# Reading an antibody interface on a RES domain protein

Let's begin with the surface our binder covers. The target is a RES domain-containing protein from an unclassified Variovorax, and the patch takes in the edge of its first strand, a neighbouring strand, a short helix and an acidic loop near the end of the chain. The binder is an antibody Fv.

Here is the target: MTLRLFHGTTEQFDSFDTSCMLGAHFGTAAAAAARLHDIAGGEGEVREYEITFQNALEIVDLGTWGFPSVLRELRSKGVLSAAQVDAAYEANNRSDMAGWAFIKDALQAAGYDALRYSNLVEDPGSESFIVLEAEQIGPCDDDEPRPATCRP

And here is the starting design: VH: QVQLQESGPGLVKPSETLSLTCTVSGYPINMRDNLGWIRQPPGKGLEWIGSILVRFSTNYNPSLKTRVTISVDTSKNQFSLKLSSVTAADTAVYYCARIRKYVIIDTGPRTTSVRIWGQGTMVTVSS VL: QSALTQPPSASGSPGQSVTISCTGTSSDDFGGNLYSWYQQHPGKAPKLMIYEDSKRPSGVPDRFSGSKSGNTASLTVSGLQAEDEADYYCSSETDDGLLVFGGGTKLTVL

Co-folded model of the target and the binder:
């Protein structure tokens, strides 16, 4: 499926790099704006993107998206066994990239290429999505020559 | 500029498989592209056949679903249509297409638009 | 047989405005979804004229406009010109995500 939705950033990027994190987060314009307000005092830009995925795992809003919090949630959902949690920590001890790669491989092996959660703080009740790979993220309009950006 | 060009046999015997290829130029097919087929019987309106969201999913017209296969060959920058067990009712102009299909998350409406059409190729099912 | 009903024909004189309607059935599936409009000259492929009810792709003149009210989408061609003589198709999605085209309207410039 393809969704048109928003991501807030204080940086200018031509592409996303998700190799050292679970993935990029996308939501409503209100959710993206609220996050920029909380993180950067309202500085930065809310940009519109398209994300494409086949199957999103429903999770709770973790609040913090660090490696331990993600592992606990994925164990709770039955995506990771206790042995796989230990293996994920062993991979993370080698590097952040190796730890996150292990988690993404496990999610994909379970048939998921995205995650979704209901927001608790930023635009409460709206849905947000995490895509695991940068290739799942695209511009809003293909009819225009690149590098035209979507609306802020 | 992105261009789409259909190719394949213009004549197909009843009960056989109609097979068409669309060559995409000016743009490499990526995993997020939505590529599809539309047909138009002579003197009649447009009918949706189906689409493929590359590497993710297919969406086929339910009336054709059991007979239709859409596939992509990224190494050749091509996608294809196979329609099995054809009859005279399958005689039409066939268009390949680049499609924009998405949900607007803020308000929830869905949309599909055909942004780029091929030139069309006539396929006659002889009877 | 389309779930989207268009008048089979419409006409106008050069310089006038013509509105073509596209009405969904009494189902609630088309009222929540966005419409597109296509122009097709004889022997040619269709061309996208309007998407998301009212947006124009780059290169489409602003004398083509779209709107929607309830289950009825409308295409308006203002400043009618001879080259506007063509078939016009609307489209939208069903609740099941099926793309449906209207039956088409033949626009004649008098």
């Amino acid at each position: 499926m393809t969704l048109r939705l928003f991501h807030g950033t204080t940086e200018q990027f031509d592409s996303f790099d998700t190799s050292c994190m679970l993935g990029a987060h996308f939501g409503t314009a209100a959710a993206a704006a609220a996050r920029l307000h909380d993180i950067a005092g309202g500085e930065g830009e809310v940009r519109e993107y398209e994300i494409t995925f086949q199957n999103a795992l429903e999770i709770v809003d973790l609040g913090t998206w660090g490696f331990p919090s993600v592992l606990r949630e994925l164990r709770s959902k039955g995506v990771l066994s206790a042995a796989q949690v230990d293996a994920a920590y062993e991979a993370n001890n080698r590097s952040d990239m190796a730890g996150w790669a292990f988690i993404k491989d496990a999610l994909q092996a379970a048939g998921y290429d995205a995650l979704r959660y209901s927001n608790l703080v930023e635009d409460p009740g709206s849905e947000s999505f995490i895509v695991l790979e940068a290739e799942q993220i695209g511009p809003c309009d293909d009819d225009e020559p690149r590098p035209a950006t979507c609306r802020p | 500029q992105v261009q789409l060009q259909e190719s394949g046999p213009g004549l197909v015997k009843p009960s056989e498989t109609l097979s068409l290829t669309c060559t995409v130029s000016g743009y490499p097919i990526n995993m997020r592209d939505n590529l599809g087929w539309i047909r138009q019987p002579p003197g009649k309106g447009l009918e949706w056949i189906g689409s493929i969201l590359v590497r993710f999913s297919t969406n086929y017209n339910p009336s054709l679903k059991t007979r239709v296969t859409i596939s992509v060959d990224t190494s050749k920058n091509q996608f294809s249509l196979k329609l099995s067990s054809v009859t005279a009712a399958d005689t039409a102009v066939y268009y390949c297409a680049r499609i924009r299909k998405y949900v607007i998350i803020d308000t929830g409406p869905r949309t599909t638009s055909v942004r780029i059409w091929g030139q069309g190729t006539m396929v006659t099912v002889s009877s | 047989q389309s779930a989207l009903t268009q008048p089979p024909s419409a006409s106008g004189s050069p310089g006038q405005s013509v509105t073509i309607s596209c009405t969904g059935t009494s189902s609630d599936d088309f009222g929540g979804n966005l419409y597109s409009w296509y122009q097709q000259h004889p022997g040619k492929a269709p061309k996208l004229m309007i998407y998301e009810d009212s947006k124009r792709p780059s290169g489409v003149p602003d004398r083509f406009s779209g709107s929607k009210s309830g289950n009825t989408a409308s295409l308006t061609v203002s400043g009618l010109q001879a080259e506007d003589e063509a078939d016009y198709y609307c489209s939208s999605e069903t609740d099941d995500g099926l793309l449906v085209f209207g039956g088409g309207t033949k626009l004649t410039v008098l």

Every structure and outcome here is a computed prediction, and none comes from an assay. I call antibody residues heavy or light, numbered sequentially along each chain, and residues with no chain name are the target's. A script chooses the edits and applies them to the running best, which at first is the starting design.

## The long heavy loop and its flanks

Our first mutant carries heavy R100->S and heavy D106->L, and it is far inferior by the score. Both positions lie in CDR-H3. Heavy R100 forms a salt bridge with E50 and a hydrogen bond to the C140 backbone, while heavy D106 rests against F6 and T28 and bonds to the backbone of A29. The mutant has no reliable pose, so I can only infer that a short serine and a nonpolar leucine fail to replace those polar links.

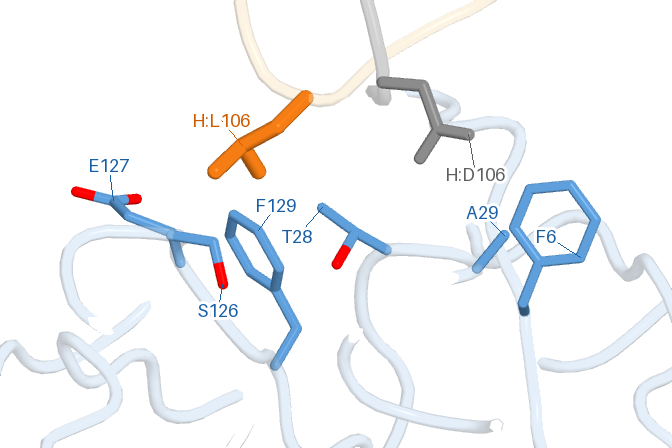
Heavy D106->L is laid onto the earlier pose, with the old side chain gray, the new one orange, and target residues including F6, T28 and A29 blue. Here and below, any dashes link polar atoms that lie close in one sampled model; the text goes by what most predictions agree on, which may be fewer bonds.

Next come heavy K101->Y and heavy R115->Y, also in CDR-H3. By the score, this pair is far inferior. Heavy K101 only grazes T2, but heavy R115 pairs with D141 in the acidic loop. Tyrosine cannot supply that positive charge, which may be why the prediction no longer settles on a pose.

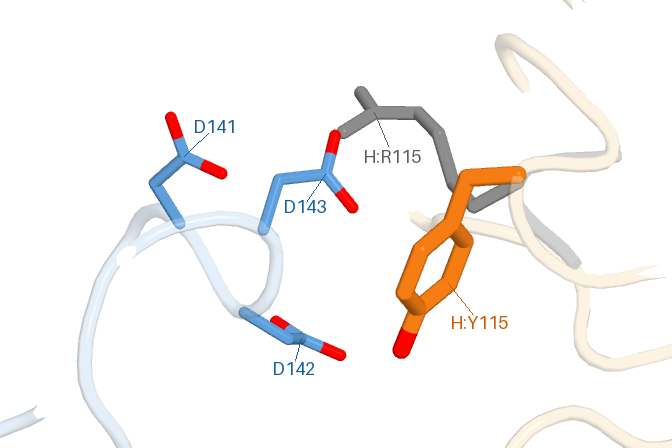
Heavy R115->Y is overlaid on the earlier pose beside D141, D142 and D143.

Now take heavy M31->L in CDR-H1, with heavy L53->N and heavy F56->N in CDR-H2. The score puts this mutant far below the start. Originally, heavy M31 touches E135, heavy L53 covers M1 and T52, and heavy F56 lies along T52, F53 and Q54. The new contacts are uncertain, but small polar amides are plausibly poor substitutes for that hydrophobic cover.

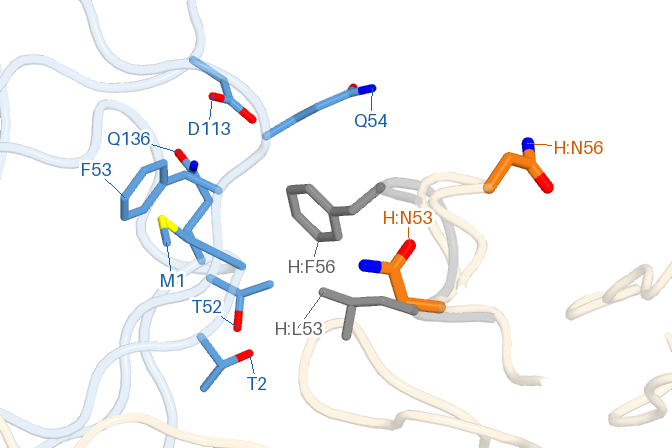
Heavy F56->N and heavy L53->N are placed on the earlier pose near M1, T52, F53 and Q54.

What about heavy R32->T, heavy R100->Y and light P57->R? Together they are far inferior by the score, with no dependable pose. Heavy R32, in CDR-H1, lies against T52, Q136 and I137 and hydrogen-bonds to the E135 backbone, whereas light P57 hardly reaches D143. I suspect the loss of the arginines, including the charge that heavy R100 offers E50, although the effects cannot be separated.

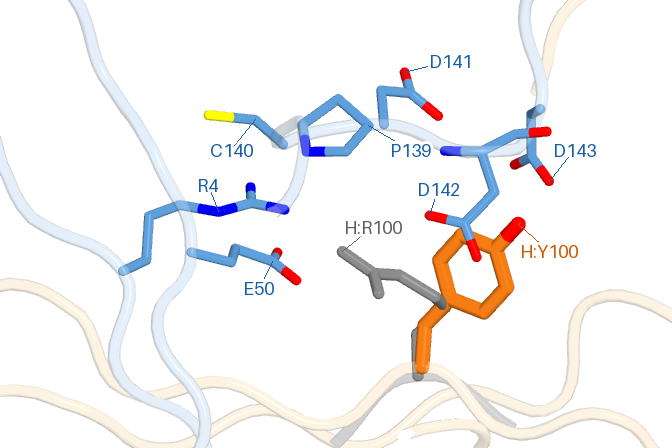
Heavy R100->Y is superimposed on the earlier pose among R4, E50, C140 and D141.

Heavy F56->W with heavy R98->I also proves far inferior by the score. Heavy R98, at the base of CDR-H3, has no lasting target contact at this stage, and the mutant cannot be placed with confidence. Tryptophan may fit poorly along T52 to Q54, or isoleucine may disturb the loop's support.

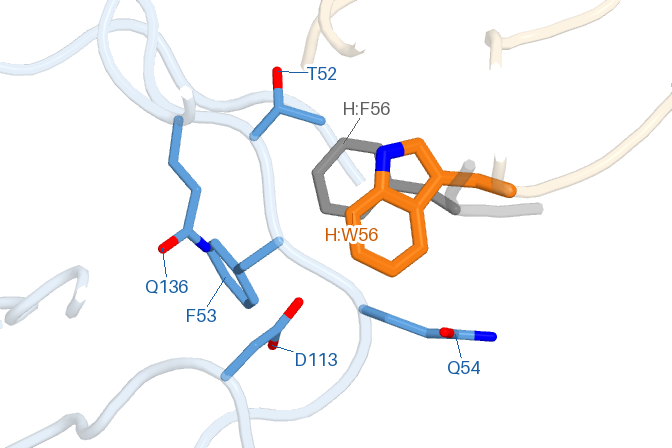
Heavy F56->W appears with T52, F53 and Q54.

## The first strand and the short helix

Still working from the start, we combine heavy M31->I and heavy Y102->V. This mutant is superior by the score. The branched isoleucine keeps the contact with E135 and adds Q136. In CDR-H3, valine gives up the tyrosine's hydrogen bond to R4, yet still sits against T2 and R4 and now meets E50.

Elsewhere, heavy R32 gains G138 and heavy I104 gains R4, while heavy F56 and heavy D106 lose their hydrogen bonds. Compact side chains may let the loops settle closer, though neither edit is tested alone. Both carry forward into the running best.

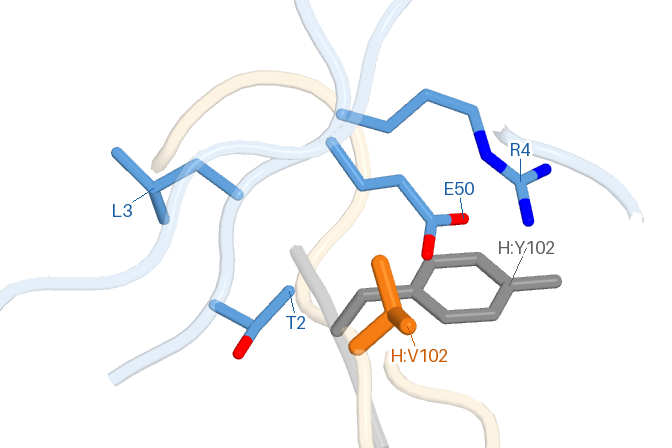
Heavy Y102->V is shown with T2, L3, R4 and E50.

On that background, heavy R32->Y plus heavy V102->L is far inferior by the score. No trustworthy pose emerges. A rigid, neutral ring may be unable to follow arginine's path along E135 to G138, and the longer leucine could crowd the space by T2, R4 and E50.

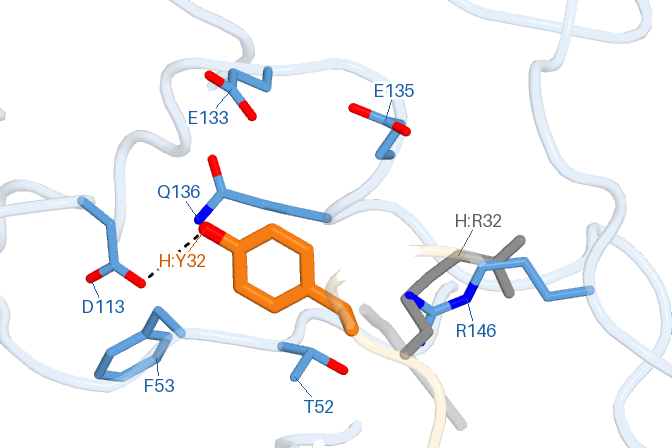
Heavy R32->Y is drawn near T52, E135, Q136 and R146.

With heavy F56->V and heavy D106->N, we get a mutant that the score rates far inferior. In the running best, the phenylalanine contacts T52 and Q54, and the aspartate touches F129. Valine offers less surface, and asparagine keeps the shape but drops the charge. Either could matter, and there is no firm pose to decide between them.

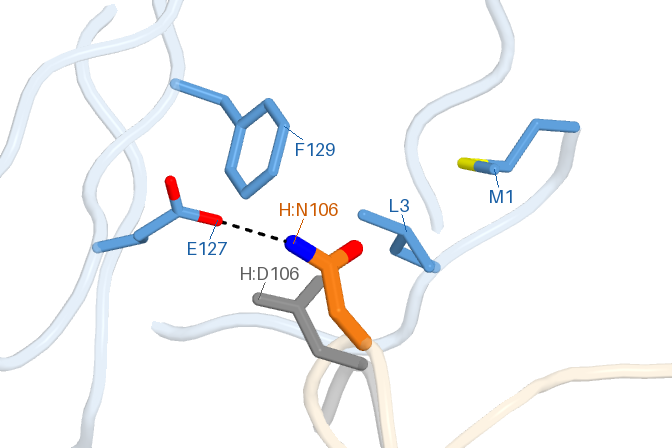
Heavy D106->N is seen with M1, L3, E127 and F129.

Now consider heavy R32->K and heavy F56->Y. They are far inferior by the score, and the pose is again unresolved. Lysine preserves the charge but lacks arginine's flat, hydrogen-bonding head, while tyrosine only adds a hydroxyl. I infer that at least one of these sites around T52 is sensitive to fine chemical detail.

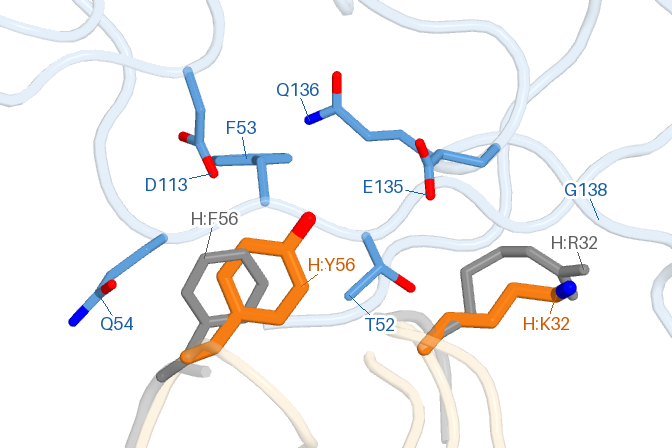
Heavy R32->K and heavy F56->Y appear beside T52, Q54, E135 and Q136.

The next mutant has heavy V103->E and heavy D106->E, and by the score it is superior. Heavy E103 keeps valine's contact with L3 and its backbone hydrogen bonds to T2 and R4, a strand pairing that needs no particular side-chain group. Heavy E106 leaves F129 for F6 and restores the bond to the A29 backbone. Glutamate's extra reach is a reasonable explanation, but the gain belongs to the pair, and both edits join the running best.

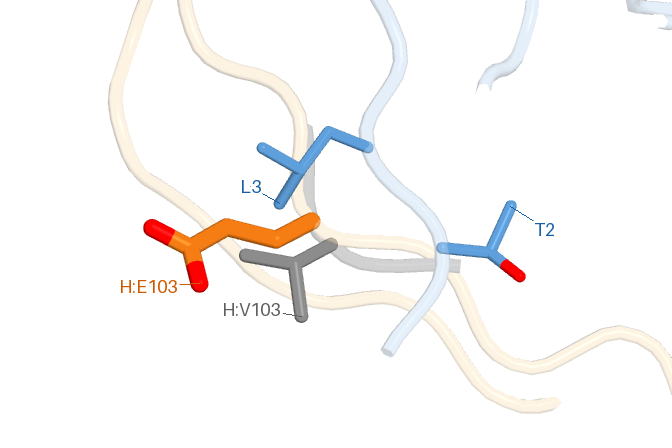
Heavy V103->E is shown alongside T2 and L3.

## The rim and the acidic loop

Heavy K101->H with light Y35->I comes out inferior by the score. Histidine brushes T2 just as lysine does, and the CDR-L1 position has no stable target contact in either form. The contacts do not explain this drop.

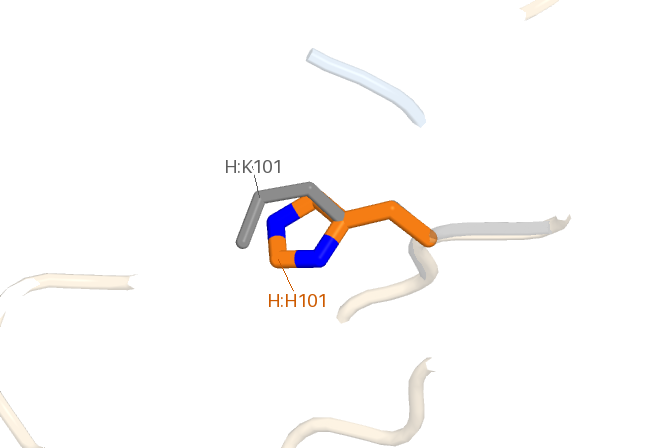
Heavy K101->H is shown with no target residue near enough to draw.

Suppose heavy K101->H comes instead with heavy N30->R and light N33->V. That mutant is far inferior by the score and lacks a convincing pose. Neither asparagine, in CDR-H1 or CDR-L1, steadily touches the target, so an effect on loop shape is only a guess.

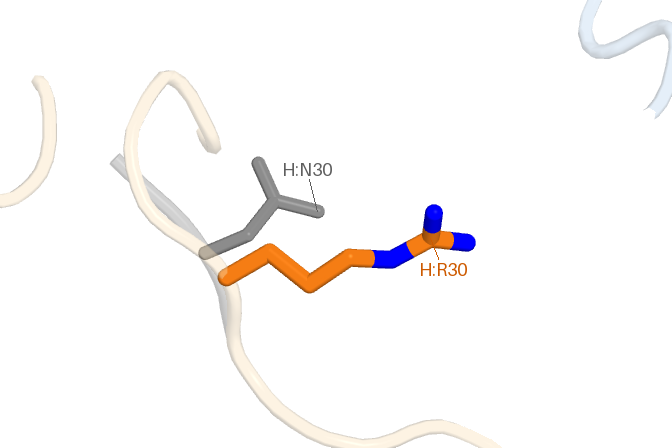
Heavy N30->R is pictured with no target residue in drawing range.

Pair heavy N30->R with heavy P109->K in CDR-H3, and the result is about level by the score. Neither position holds a target contact before or after, but other residues shift. Heavy R55 gains a salt bridge to E135, heavy F56 meets F53, and heavy R32 trades its E135 hydrogen bond for one to T52. Meanwhile, heavy I31 loses Q136 and heavy R32 loses G138. These changes may cancel, and the running best stays as it is.

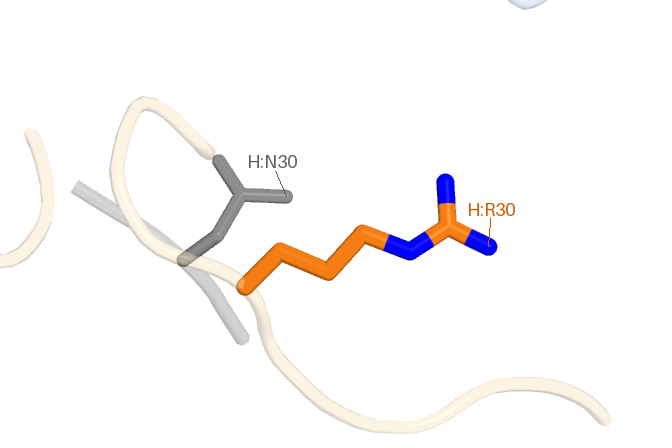
Heavy N30->R appears in this mutant without any nearby target residue.

Then we have heavy P109->K, light N33->V and, in CDR-L3, light E93->V. The combination is superior by the score. None of these positions engages the target steadily, in old or new form. Yet heavy S57 gains a hydrogen bond to Q54, heavy R100 settles against D141 and heavy R115 against D143, while heavy V102 lets go of T2 and heavy I105 of L3.

The benefit looks indirect, perhaps through loop shape or a more positive net charge facing an acidic patch. All three edits carry forward.

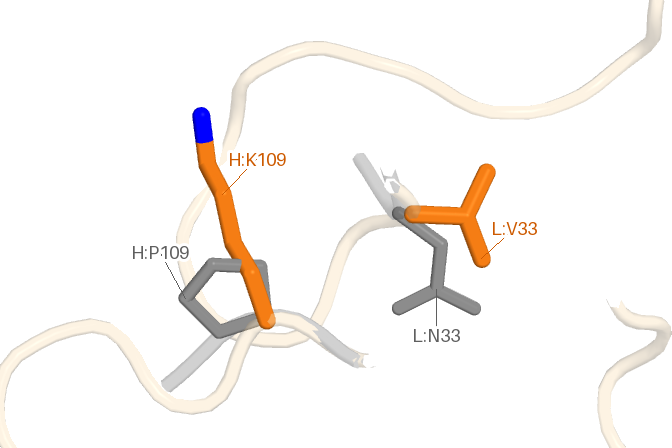
Heavy P109->K and light N33->V are displayed with no target residue close enough to include.

Now we make heavy R32->T and heavy R98->K, and the score finds this mutant far inferior. In the running best, heavy R32 spans T52 and E135 to G138, bonds to the E135 backbone and forms a salt bridge with D142. Threonine keeps only T52 and adds a hydrogen bond to R146. Heavy R98 by now bonds to the D142 backbone, whereas lysine scarcely touches that residue.

Heavy F56 regains its backbone bond to Q54, but heavy I31, heavy S57 and heavy R100 each give up a contact. Arginine's reach and hydrogen bonding appear useful at both edited sites.

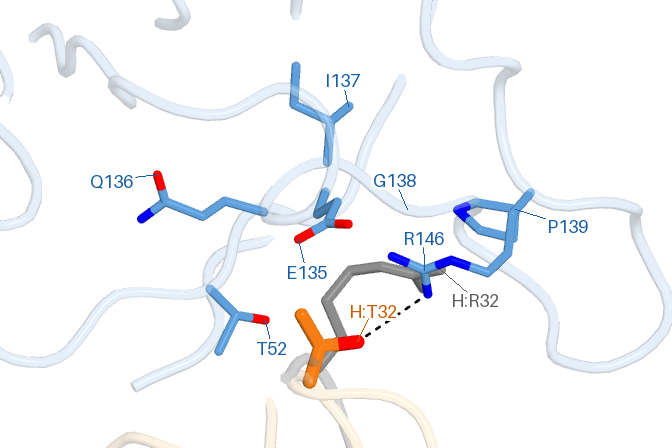
Heavy R32->T is drawn with T52, E135 to P139, and R146.

## The interface as a whole

The overall best combines heavy M31->I, Y102->V, V103->E, D106->E and P109->K with light N33->V and E93->V. It is far superior to the start by the score, and its interface is predicted with confidence.

Here is its sequence: VH: QVQLQESGPGLVKPSETLSLTCTVSGYPINIRDNLGWIRQPPGKGLEWIGSILVRFSTNYNPSLKTRVTISVDTSKNQFSLKLSSVTAADTAVYYCARIRKVEIIETGKRTTSVRIWGQGTMVTVSS VL: QSALTQPPSASGSPGQSVTISCTGTSSDDFGGVLYSWYQQHPGKAPKLMIYEDSKRPSGVPDRFSGSKSGNTASLTVSGLQAEDEADYYCSSVTDDGLLVFGGGTKLTVL

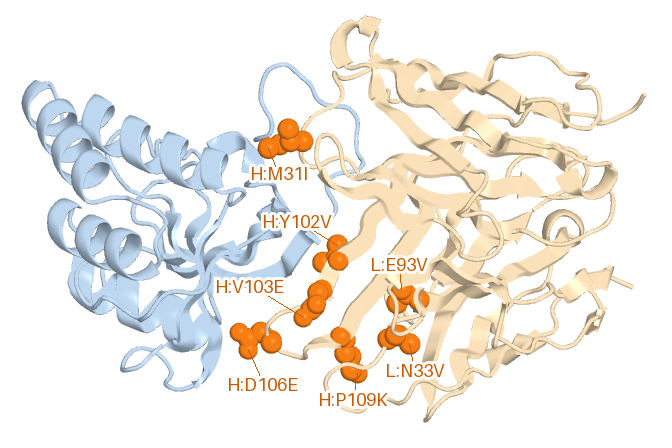
The final complex shows the target in pale blue and the binder in pale orange, with side chains changed from the start as orange spheres.

So what does this target want? The predictions favor a CDR-H3 that pairs with the first strand through the backbones of heavy E103 and heavy I105, with compact heavy V102 beside R4 and E50, and long, acidic heavy E106 reaching the A29 backbone. They favor arginines at heavy 32, 98, 100 and 115, facing the short helix, E50 and the acidic loop, while light E52 answers the charge on R4. Hydrophobic heavy I31, heavy L53 and heavy F56 cover the adjoining helix and strand.

They argue against replacing those arginines, swapping heavy F56 even for another aromatic, neutralizing heavy 106, or putting a ring at heavy 101. Because the edits always come in groups, each of those cautions is an inference about predicted binding.